Scientist: The target is a glutaredoxin domain-containing protein from Flavobacteriaceae, with this sequence: MKKPLNVFILLVFAVQLTLSAQDRPIKIVDERVNNRLMIYAINENEHDLDVSIKIKGSGFRQRAGTPRLHRVPKASKINIASLVVERGRVPVYTYELTVNDSLSRRVVRKPSTQVKIDPKKNILVYLKDGCSTCDSLVSKLDKSYYKYRTMNLQEKPEVKDFLVRTFKYTKTPYDSITNPIVSLGGTLYSEIENYDQLLEKLNADESEMKEEDETEEKKN

The starting design is a 65-residue minibinder: MIVFKIEWLDLDMMENILYIDLDEFYLEYKNGEYIIKNEEEAAVIEKYYQKFLEAYDEYYDEEEQ

In silico complex, binder last:
């Protein structure tokens, strides 16, 4: 519908697009190691955050002073509090978080470990026989912080049949495809040769998903 | 120039056990360690570190694995 409601529909459509997970809450986990209760923040976003934690409770000692901001890198897990458990006591605590996306210059830094996160668009790599670049792509995905799935098409004939039908009347029928077949958010790509190209598509708008936006310079 | 350095966990433990904060000190972070380049600050932190070592045996003399 190309009526005067286009602006209103675009606003509603944009709101629908923003309903995808924008910011994920910081997850808190703890681990008892000897006489310490280690408290970690997990940042499942693709941008850094500053986090402070105010801890109240009993059975432990903690530093003096107000809670400090810790830099929690994107896709990472980092210690944000270490409590010294008093002998013979069971630590019991509650906490309050402050999470800032405006990064401060005065932050505590600590070692971090990478965590796998869900990408903005689900990543599924179909492993076709004769794909010389599949191993390299999967290796790069393994080293990345993205969760992803693979399907070996020789082991999944019903999925292979679906893909054969899907590409049958396209410019690159299934048997002509020499690259991995990659699904990003349900959109199939047969031209992705490497990880950098996957990232490019992952971060791009799906310009070919709808044909009503003629004022958009998606192709040219 | 580096005058003193301390592993990140040791600094956390020191602050907790001694019930202090070192917020006013300039600590540079590198590879899991905090580096102190100021001689006056390093001297203060070294005194805390010695108190921490003495107190550490009180809290961790039984090393359970």
């Amino acid at each position: 519908m190309k009526k005067p409601l286009n602006v209103f529909i675009l606003l509603v459509f944009a709101v629908q697009l923003t309903l995808s997970a924008q910011d994920r809450p910081i997850k808190i986990v703890d681990e008892r190691v000897n006489n310490r209760l280690m408290i970690y923040a997990i940042n499942e976003n693709e941008h850094d955050l500053d986090v402070s934690i105010k801890i109240k409770g009993s059975g432990f000692r903690q530093r003096a002073g107000t809670p400090r901001l810790h830099r929690v890198p994107k896709a990472s897990k980092i210690n944000i509090a270490s409590l010294v458990v008093e002998r013979g006591r069971v630590p019991v605590y509650t906490y309050e978080l402050t999470v800032n996306d405006s990064l401060s210059r005065r932050v505590v830094r600590k070692p971090s470990t990478q965590v796998k996160i869900d990408p903005k668009k689900n990543i599924l790599v179909y492993l076709k026989d004769g794909c010389s670049t599949c191993d390299s792509l999967v290796s790069k995905l393994d080293k990345s912080y993205y969760k992803y799935r693979t399907m070996n098409l020789q082991e999944k004939p019903e999925v292979k049949d679906f893909l054969v039908r899907t590409f049958k009347y396209t410019k690159t029928p299934y048997d002509s495809i020499t690259n991995p077949i990659v699904s990003l958010g349900g959109t199939l790509y047969s031209e992705i040769e490497n990880y950098d190209q996957l990232l490019e598509k992952l971060n791009a708008d799906e310009s070919e998903m709808k044909e009503e936006d003629e004022t958009e310079e998606k192709k040219n | 120039m580096i005058v003193f350095k301390i592993e990140w966990l040791d600094l956390d433990m020191m602050e907790n056990i001694l019930y202090i904060d070192l917020d006013e000190f300039y600590l540079e972070y590198k590879n899991g360690e905090y580096i102190i380049k100021n001689e006056e600050e390093a001297a203060v932190i070294e005194k805390y570190y010695q108190k921490f070592l003495e107190a550490y045996d009180e809290y961790y003399d039984e090393e359970e694995q």

Where does it sit?

Colleague: Its first helix and the following loop lie against an arginine-rich face of the target, spanning Arg36, Met38, Arg61 to Arg68, Ser82 to Arg87, and Arg106 to Pro111. Every structure and outcome here is computed, with no experimental confirmation.

Scientist: The first design combines Ile17→Met and Tyr19→Arg. The binder's Ile17 rests on target Val84 and hydrogen-bonds through its backbone to Arg61, while its Tyr19 lies against target Arg63 and Ala64. Is the prediction gain, loss or neutral?

Colleague: Gain, so this becomes the running best. Met17 keeps the isoleucine's contacts, and Arg19 forms a salt bridge with target Glu86, despite approaching the positive Arg61. That bridge may help, but neither mutation is tested alone.

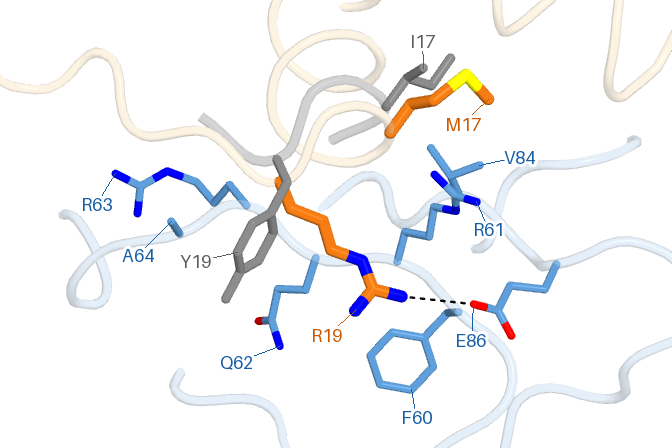
Tyr19→Arg and Ile17→Met near target Arg61, Arg63, Val84 and Glu86, with old side chains gray, new ones orange and target residues blue. Dashes in these pictures mark polar contacts in a single prediction; the discussion ignores those that don't recur across predictions.

Scientist: Next come Glu15→Asp and Gly32→Lys. The binder's Glu15 forms salt bridges with target Arg63 and Arg68, and its Gly32 grazes target Pro111. What is the expected affinity change?

Colleague: A large decrease, with no reliable placement of the binder. Aspartate may reach the arginines poorly, or lysine may disturb a loop that needs glycine's flexibility. The two cannot be separated.

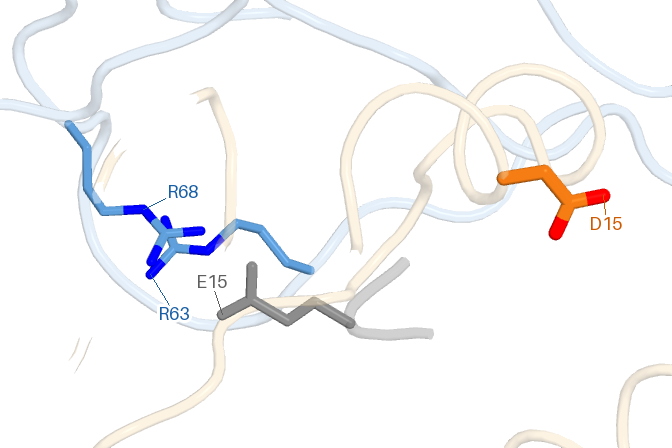
Glu15→Asp beside target Arg63 and Arg68, with the variant laid onto the earlier design's pose.

Scientist: The binder's Glu62, in the second helix, makes a salt bridge with target Arg87. Does predicted binding survive Glu62→Leu intact?

Colleague: Yes, intact, though the running best stays. Leu62 has no lasting contact with the target, so this bridge seems dispensable, as exposed ion pairs often are.

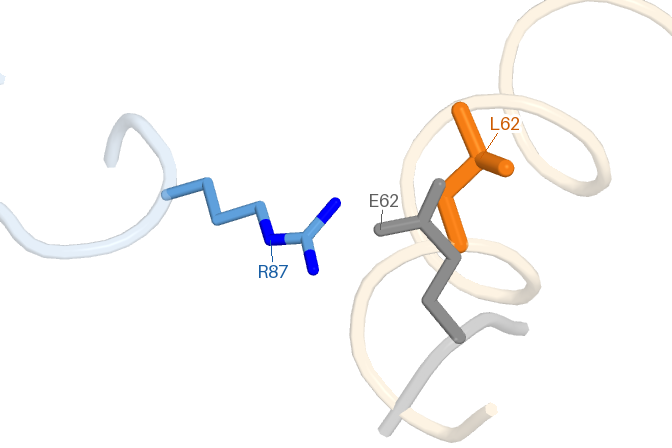
Glu62→Leu beside target Arg87.

Scientist: Back to the binder's Glu15, which pairs with target Arg63 and Arg68. After Glu15→Tyr, does modelled binding go down?

Colleague: No, it stays about level, and the mutation is not kept. Tyr15 loses both bridges but still lies against Arg63, and the binder's Met17 and Arg19 gain contact with target Arg61. Packing may compensate, and a negative charge here appears optional.

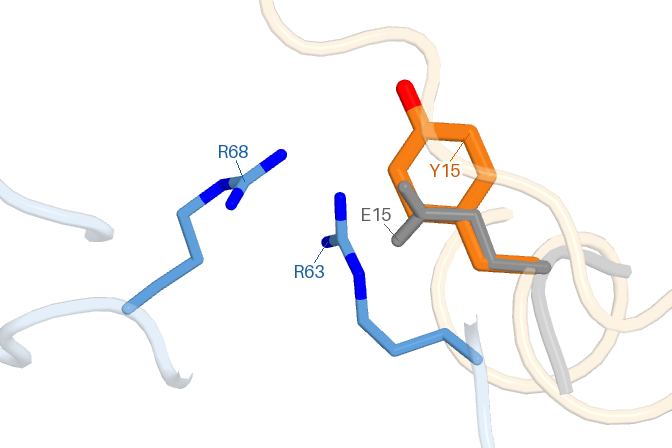
Glu15→Tyr beside target Arg63 and Arg68.

Scientist: The binder's Leu9 sits against target Arg36 and Met38. Its Tyr59 lies on target Glu86 and Arg87, hydrogen-bonding with the latter. Is Leu9→Tyr with Tyr59→His a predicted gain in affinity?

Colleague: No, it reduces affinity. Tyr9 keeps both neighbours and adds hydrogen bonds to Arg36, but His59 only brushes the target. The cost could come from extra bulk at position 9, lost contact at 59, or both.

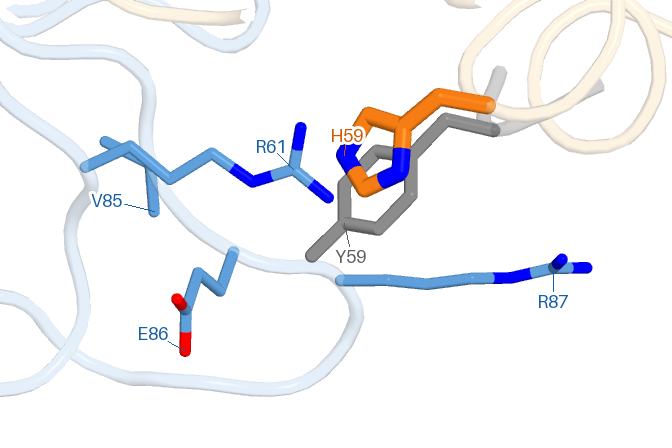
Tyr59→His near target Arg61, Val85, Glu86 and Arg87.

Scientist: The binder's Arg19 bridges to target Glu86, close to Arg61. Would you label Arg19→Pro a predicted gain, loss or neutral?

Colleague: A large loss. Pro19 makes no stable target contact, and the binder's Leu9, Asp12 and Met13 each lose some packing. Besides removing the bridge, proline restricts the backbone just after the first helix, which may unsettle that helix.

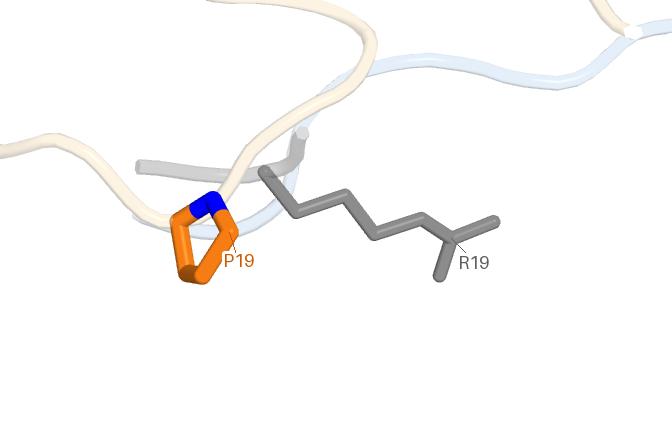
Arg19→Pro, with the old binder laid onto the new pose and no target residue close enough to draw.

Scientist: Now Leu9→Trp alone, where the binder's leucine meets target Arg36 and Met38. How is affinity expected to change?

Colleague: It falls sharply. Trp9 touches both residues and adds a backbone hydrogen bond to Arg36, yet the binder's Asp12 loses packing against target Ser82. The large ring probably shifts the helix out of its best fit.

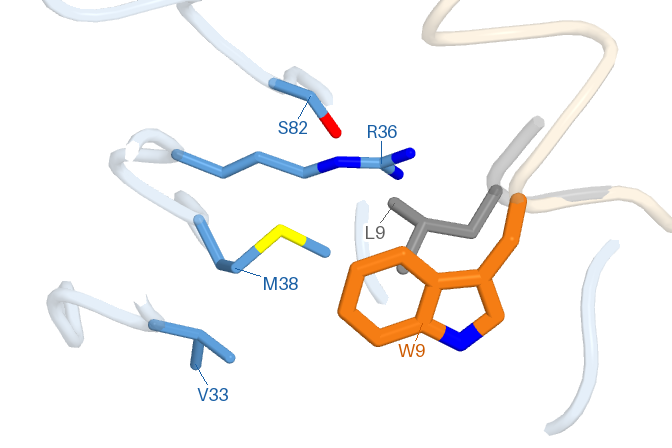
Leu9→Trp among target Val33, Arg36, Met38 and Ser82.

Scientist: The binder's Phe25 has no consistent target contact, while its Glu62 pairs with target Arg87. Does predicted binding hold up under Phe25→Met with Glu62→Asp?

Colleague: No, it weakens. Met25 reaches target Arg68 and Arg106 to Val108, Asp62 loses Arg87, and the binder's Asp21 leaves target Ala64 and Gly65. Since leucine at 62 gives up Arg87 harmlessly, I suspect a loop rearrangement around Met25, but that mutation is not isolated.

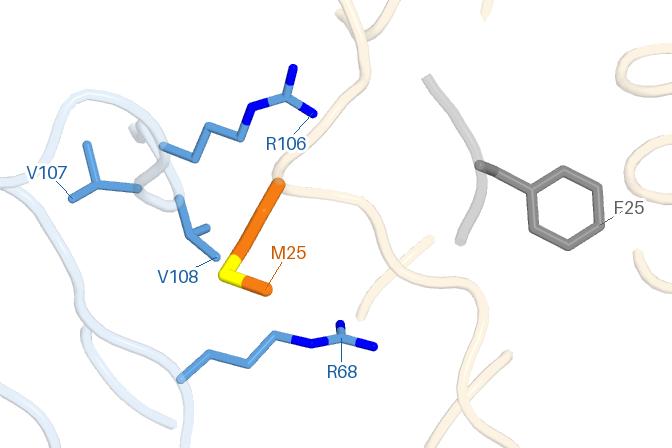
Phe25→Met near target Arg68, Arg106, Val107 and Val108, with the old binder laid onto the new pose.

Scientist: Take Leu9→Ile with Tyr59→Asn. The binder's leucine touches target Arg36 and Met38, and its tyrosine touches Glu86 and Arg87. Does modelled binding drop?

Colleague: Yes, it drops. Ile9 retains both partners, while Asn59 scarcely reaches Arg87. Both designs that replace Tyr59 lose ground, which hints that it contributes. However, both also change Leu9, and isoleucine's branching suits a helix less well.

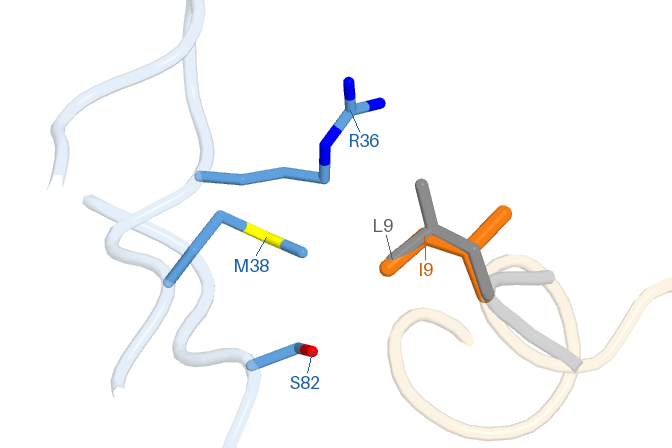
Leu9→Ile beside target Arg36, Met38 and Ser82.

Scientist: The binder's Asp21 lies against target Ala64 and Gly65 and forms a salt bridge with Arg63. Is Asp21→Tyr expected to improve affinity?

Colleague: No, it greatly reduces it, and the binder has no dependable pose. With no contacts to read, I can only infer that a bulky ring fits poorly so near the target's backbone, or that the binder's loop needs aspartate for its shape.

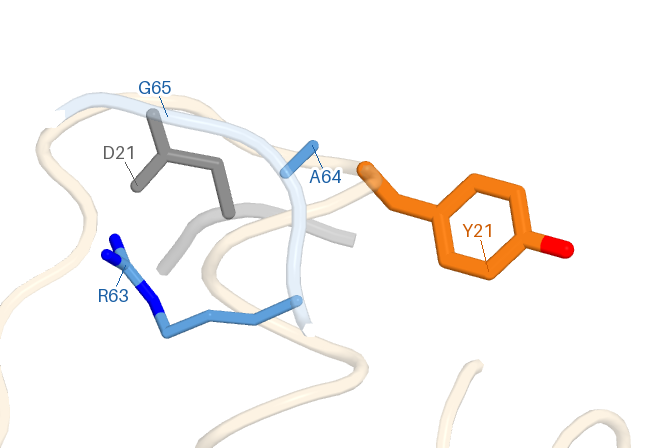
Asp21→Tyr near target Arg63, Ala64 and Gly65, with the variant laid onto the earlier design's pose.

Scientist: Next are Leu9→Gln and Asn16→Asp. The binder's Leu9 contacts target Arg36 and Met38. Its Asn16 touches target Gln62 and hydrogen-bonds to the backbone of Arg63 and Ser82. Predicted gain, loss or neutral?

Colleague: Loss, and a large one. Gln9 hardly touches Arg36. Asp16 gains a salt bridge with Arg36 but no longer bonds to the backbone of Ser82. Lost hydrophobic contact and a charge in a tight spot are both plausible causes.

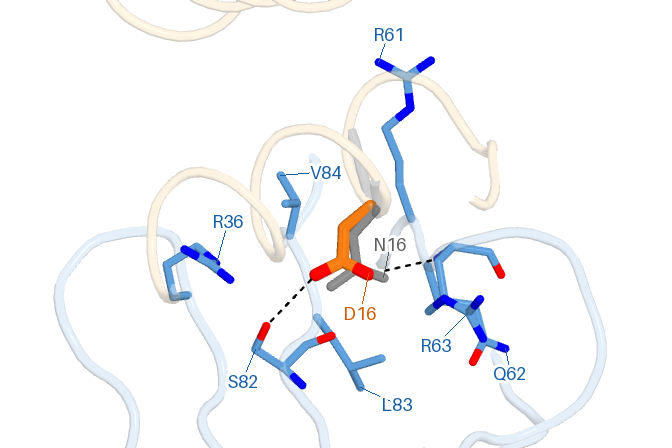
Asn16→Asp among target Arg36, Gln62, Arg63 and Ser82.

Scientist: What affinity change is expected for Asn16→Ser alone, at that same binder position between target Gln62, Arg63 and Ser82?

Colleague: An increase, making this the running best, with Met17 and Arg19 carried along. Ser16 keeps the Gln62 contact and both hydrogen bonds to the target's backbone. The binder's Trp8 gains contact with target Met38, although its Asp21 loses the Arg63 bridge. A smaller side chain making the same bonds probably lets the helix settle better.

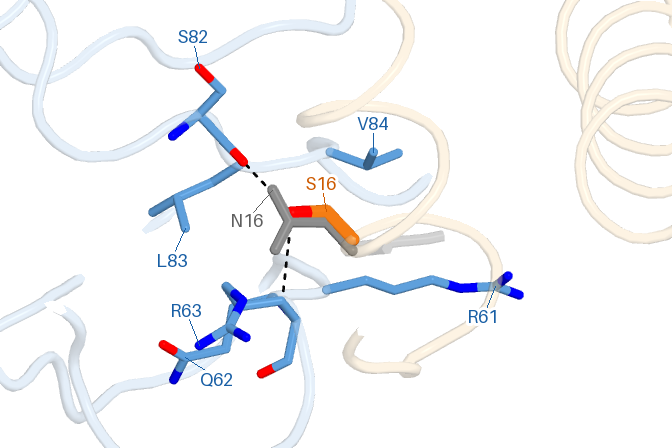
Asn16→Ser among target Gln62, Arg63, Ser82 and Val84.

Scientist: The binder's Ser16 now holds those bonds to target Arg63 and Ser82. Does modelled binding survive Ser16→Gln?

Colleague: No, it weakens severely, and no convincing pose emerges. Serine outperforms asparagine and the longer glutamine fares far worse, which suggests that the target leaves little room here.

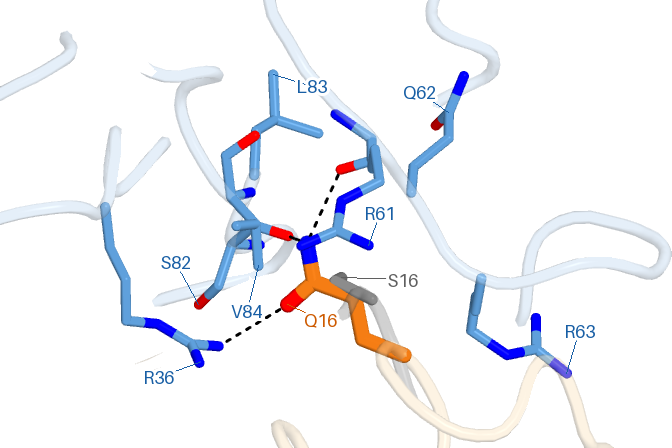
Ser16→Gln among target Gln62, Arg63, Ser82 and Val84.

Scientist: The binder's Ile20 makes a backbone-to-backbone hydrogen bond with target Ala64, and its Glu24 just brushes target Arg106. With Ile20→Val and Glu24→Asp, does predicted binding decline?

Colleague: No, it stays about level, and the running best is unchanged. Both contacts persist. A backbone bond needs no particular side chain, and position 24 is marginal, which probably explains the tolerance.

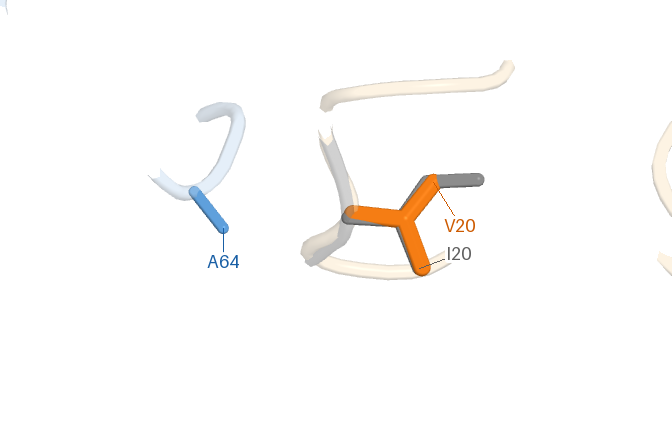
Ile20→Val beside target Ala64.

Scientist: The binder's Asp23 bridges to target Arg63 and Arg68, and its backbone hydrogen-bonds to Arg106. Is Asp23→Met a gain-of-affinity mutation in the predictions?

Colleague: No, affinity is essentially unchanged, so it is not carried forward. Met23 gives up those polar contacts and lies against target Arg68 and Val108, while the binder's Asp21 picks up bridges to Arg63 and Arg68. The neighbouring acid seems to cover for it.

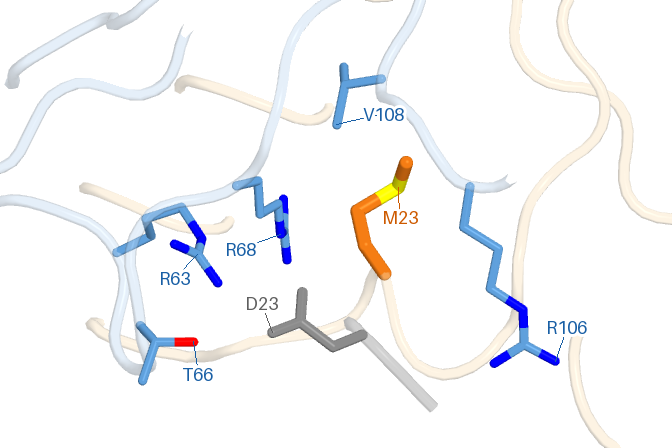
Asp23→Met near target Arg63, Arg68, Arg106 and Val108.

Scientist: What about Leu9→Lys, replacing the binder's contact with target Arg36 and Met38? Is the predicted label gain, loss or neutral?

Colleague: Loss. Lys9 only skims both residues. It probably forfeits leucine's hydrophobic fit while bringing a positive charge toward an arginine.

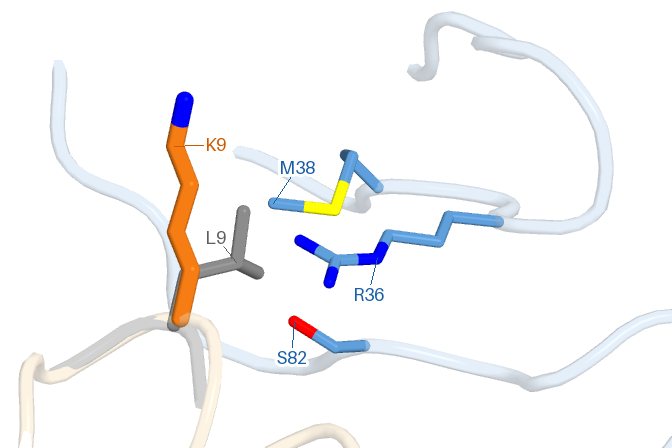
Leu9→Lys beside target Arg36, Met38 and Ser82.

Scientist: The binder's Asp12 touches and hydrogen-bonds to target Ser82, and forms a salt bridge with Lys110. What is the expected affinity change for Asp12→Glu?

Colleague: A large decrease. Glu12 keeps all those contacts, so they don't explain it. Elsewhere, the binder's Asp23 and Tyr34 lose hydrogen bonds to target Arg106 and Arg109. The extra methylene may nudge the binder away from that stretch.

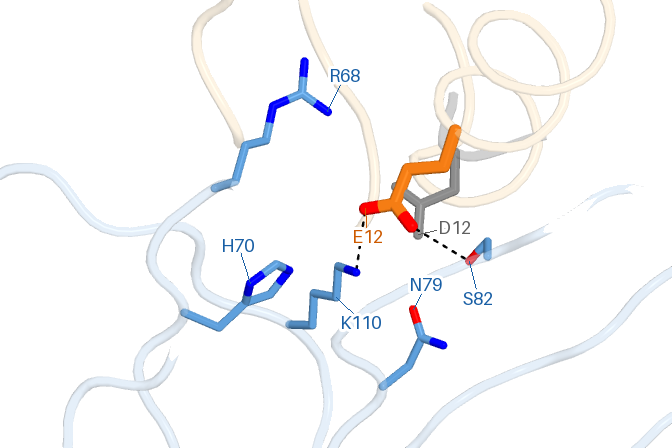
Asp12→Glu near target Arg68, Asn79, Ser82 and Lys110.

Scientist: Which design is best overall?

Colleague: The one carrying Asn16→Ser, Ile17→Met and Tyr19→Arg. It is predicted to bind far better than the start, with a confidently modelled interface. Its sequence is: MIVFKIEWLDLDMMESMLRIDLDEFYLEYKNGEYIIKNEEEAAVIEKYYQKFLEAYDEYYDEEEQ

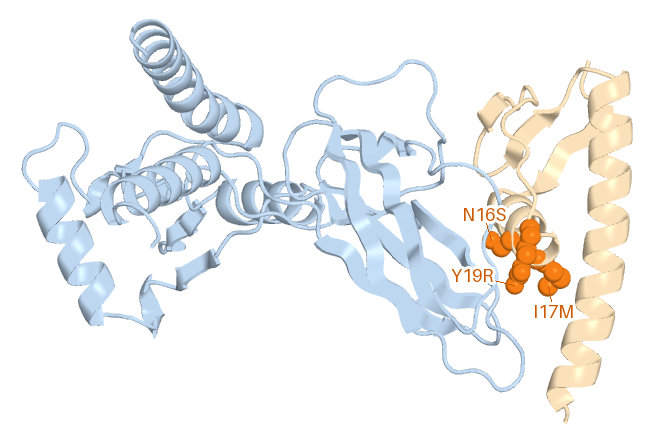
The whole final complex, with the target pale blue, the binder pale orange and side chains that differ from the start as orange spheres.

Scientist: So what does this target want from a binder?

Colleague: The predictions favor a closely fitted first helix. That means leucine at 9 against target Arg36 and Met38, a short acid at 12 between target Ser82 and Lys110, and a small hydrogen-bonding serine at 16 against the target's backbone. Met17 on target Val84 and Arg19 facing Glu86 are favored as a pair, and the following loop does best keeping Asp21. The binder's Trp8, Met13, Tyr29 and Tyr34 also line the interface but are untested, and the case for Tyr59 is only suggestive.

Although the site is rich in arginine, the acids at binder positions 15, 23 and 62 can each be replaced with little predicted effect. The predictions argue against tryptophan or lysine at 9, longer side chains at 12 and 16, proline at 19 and tyrosine at 21. Here they favor side chains of the right size over additional contacts.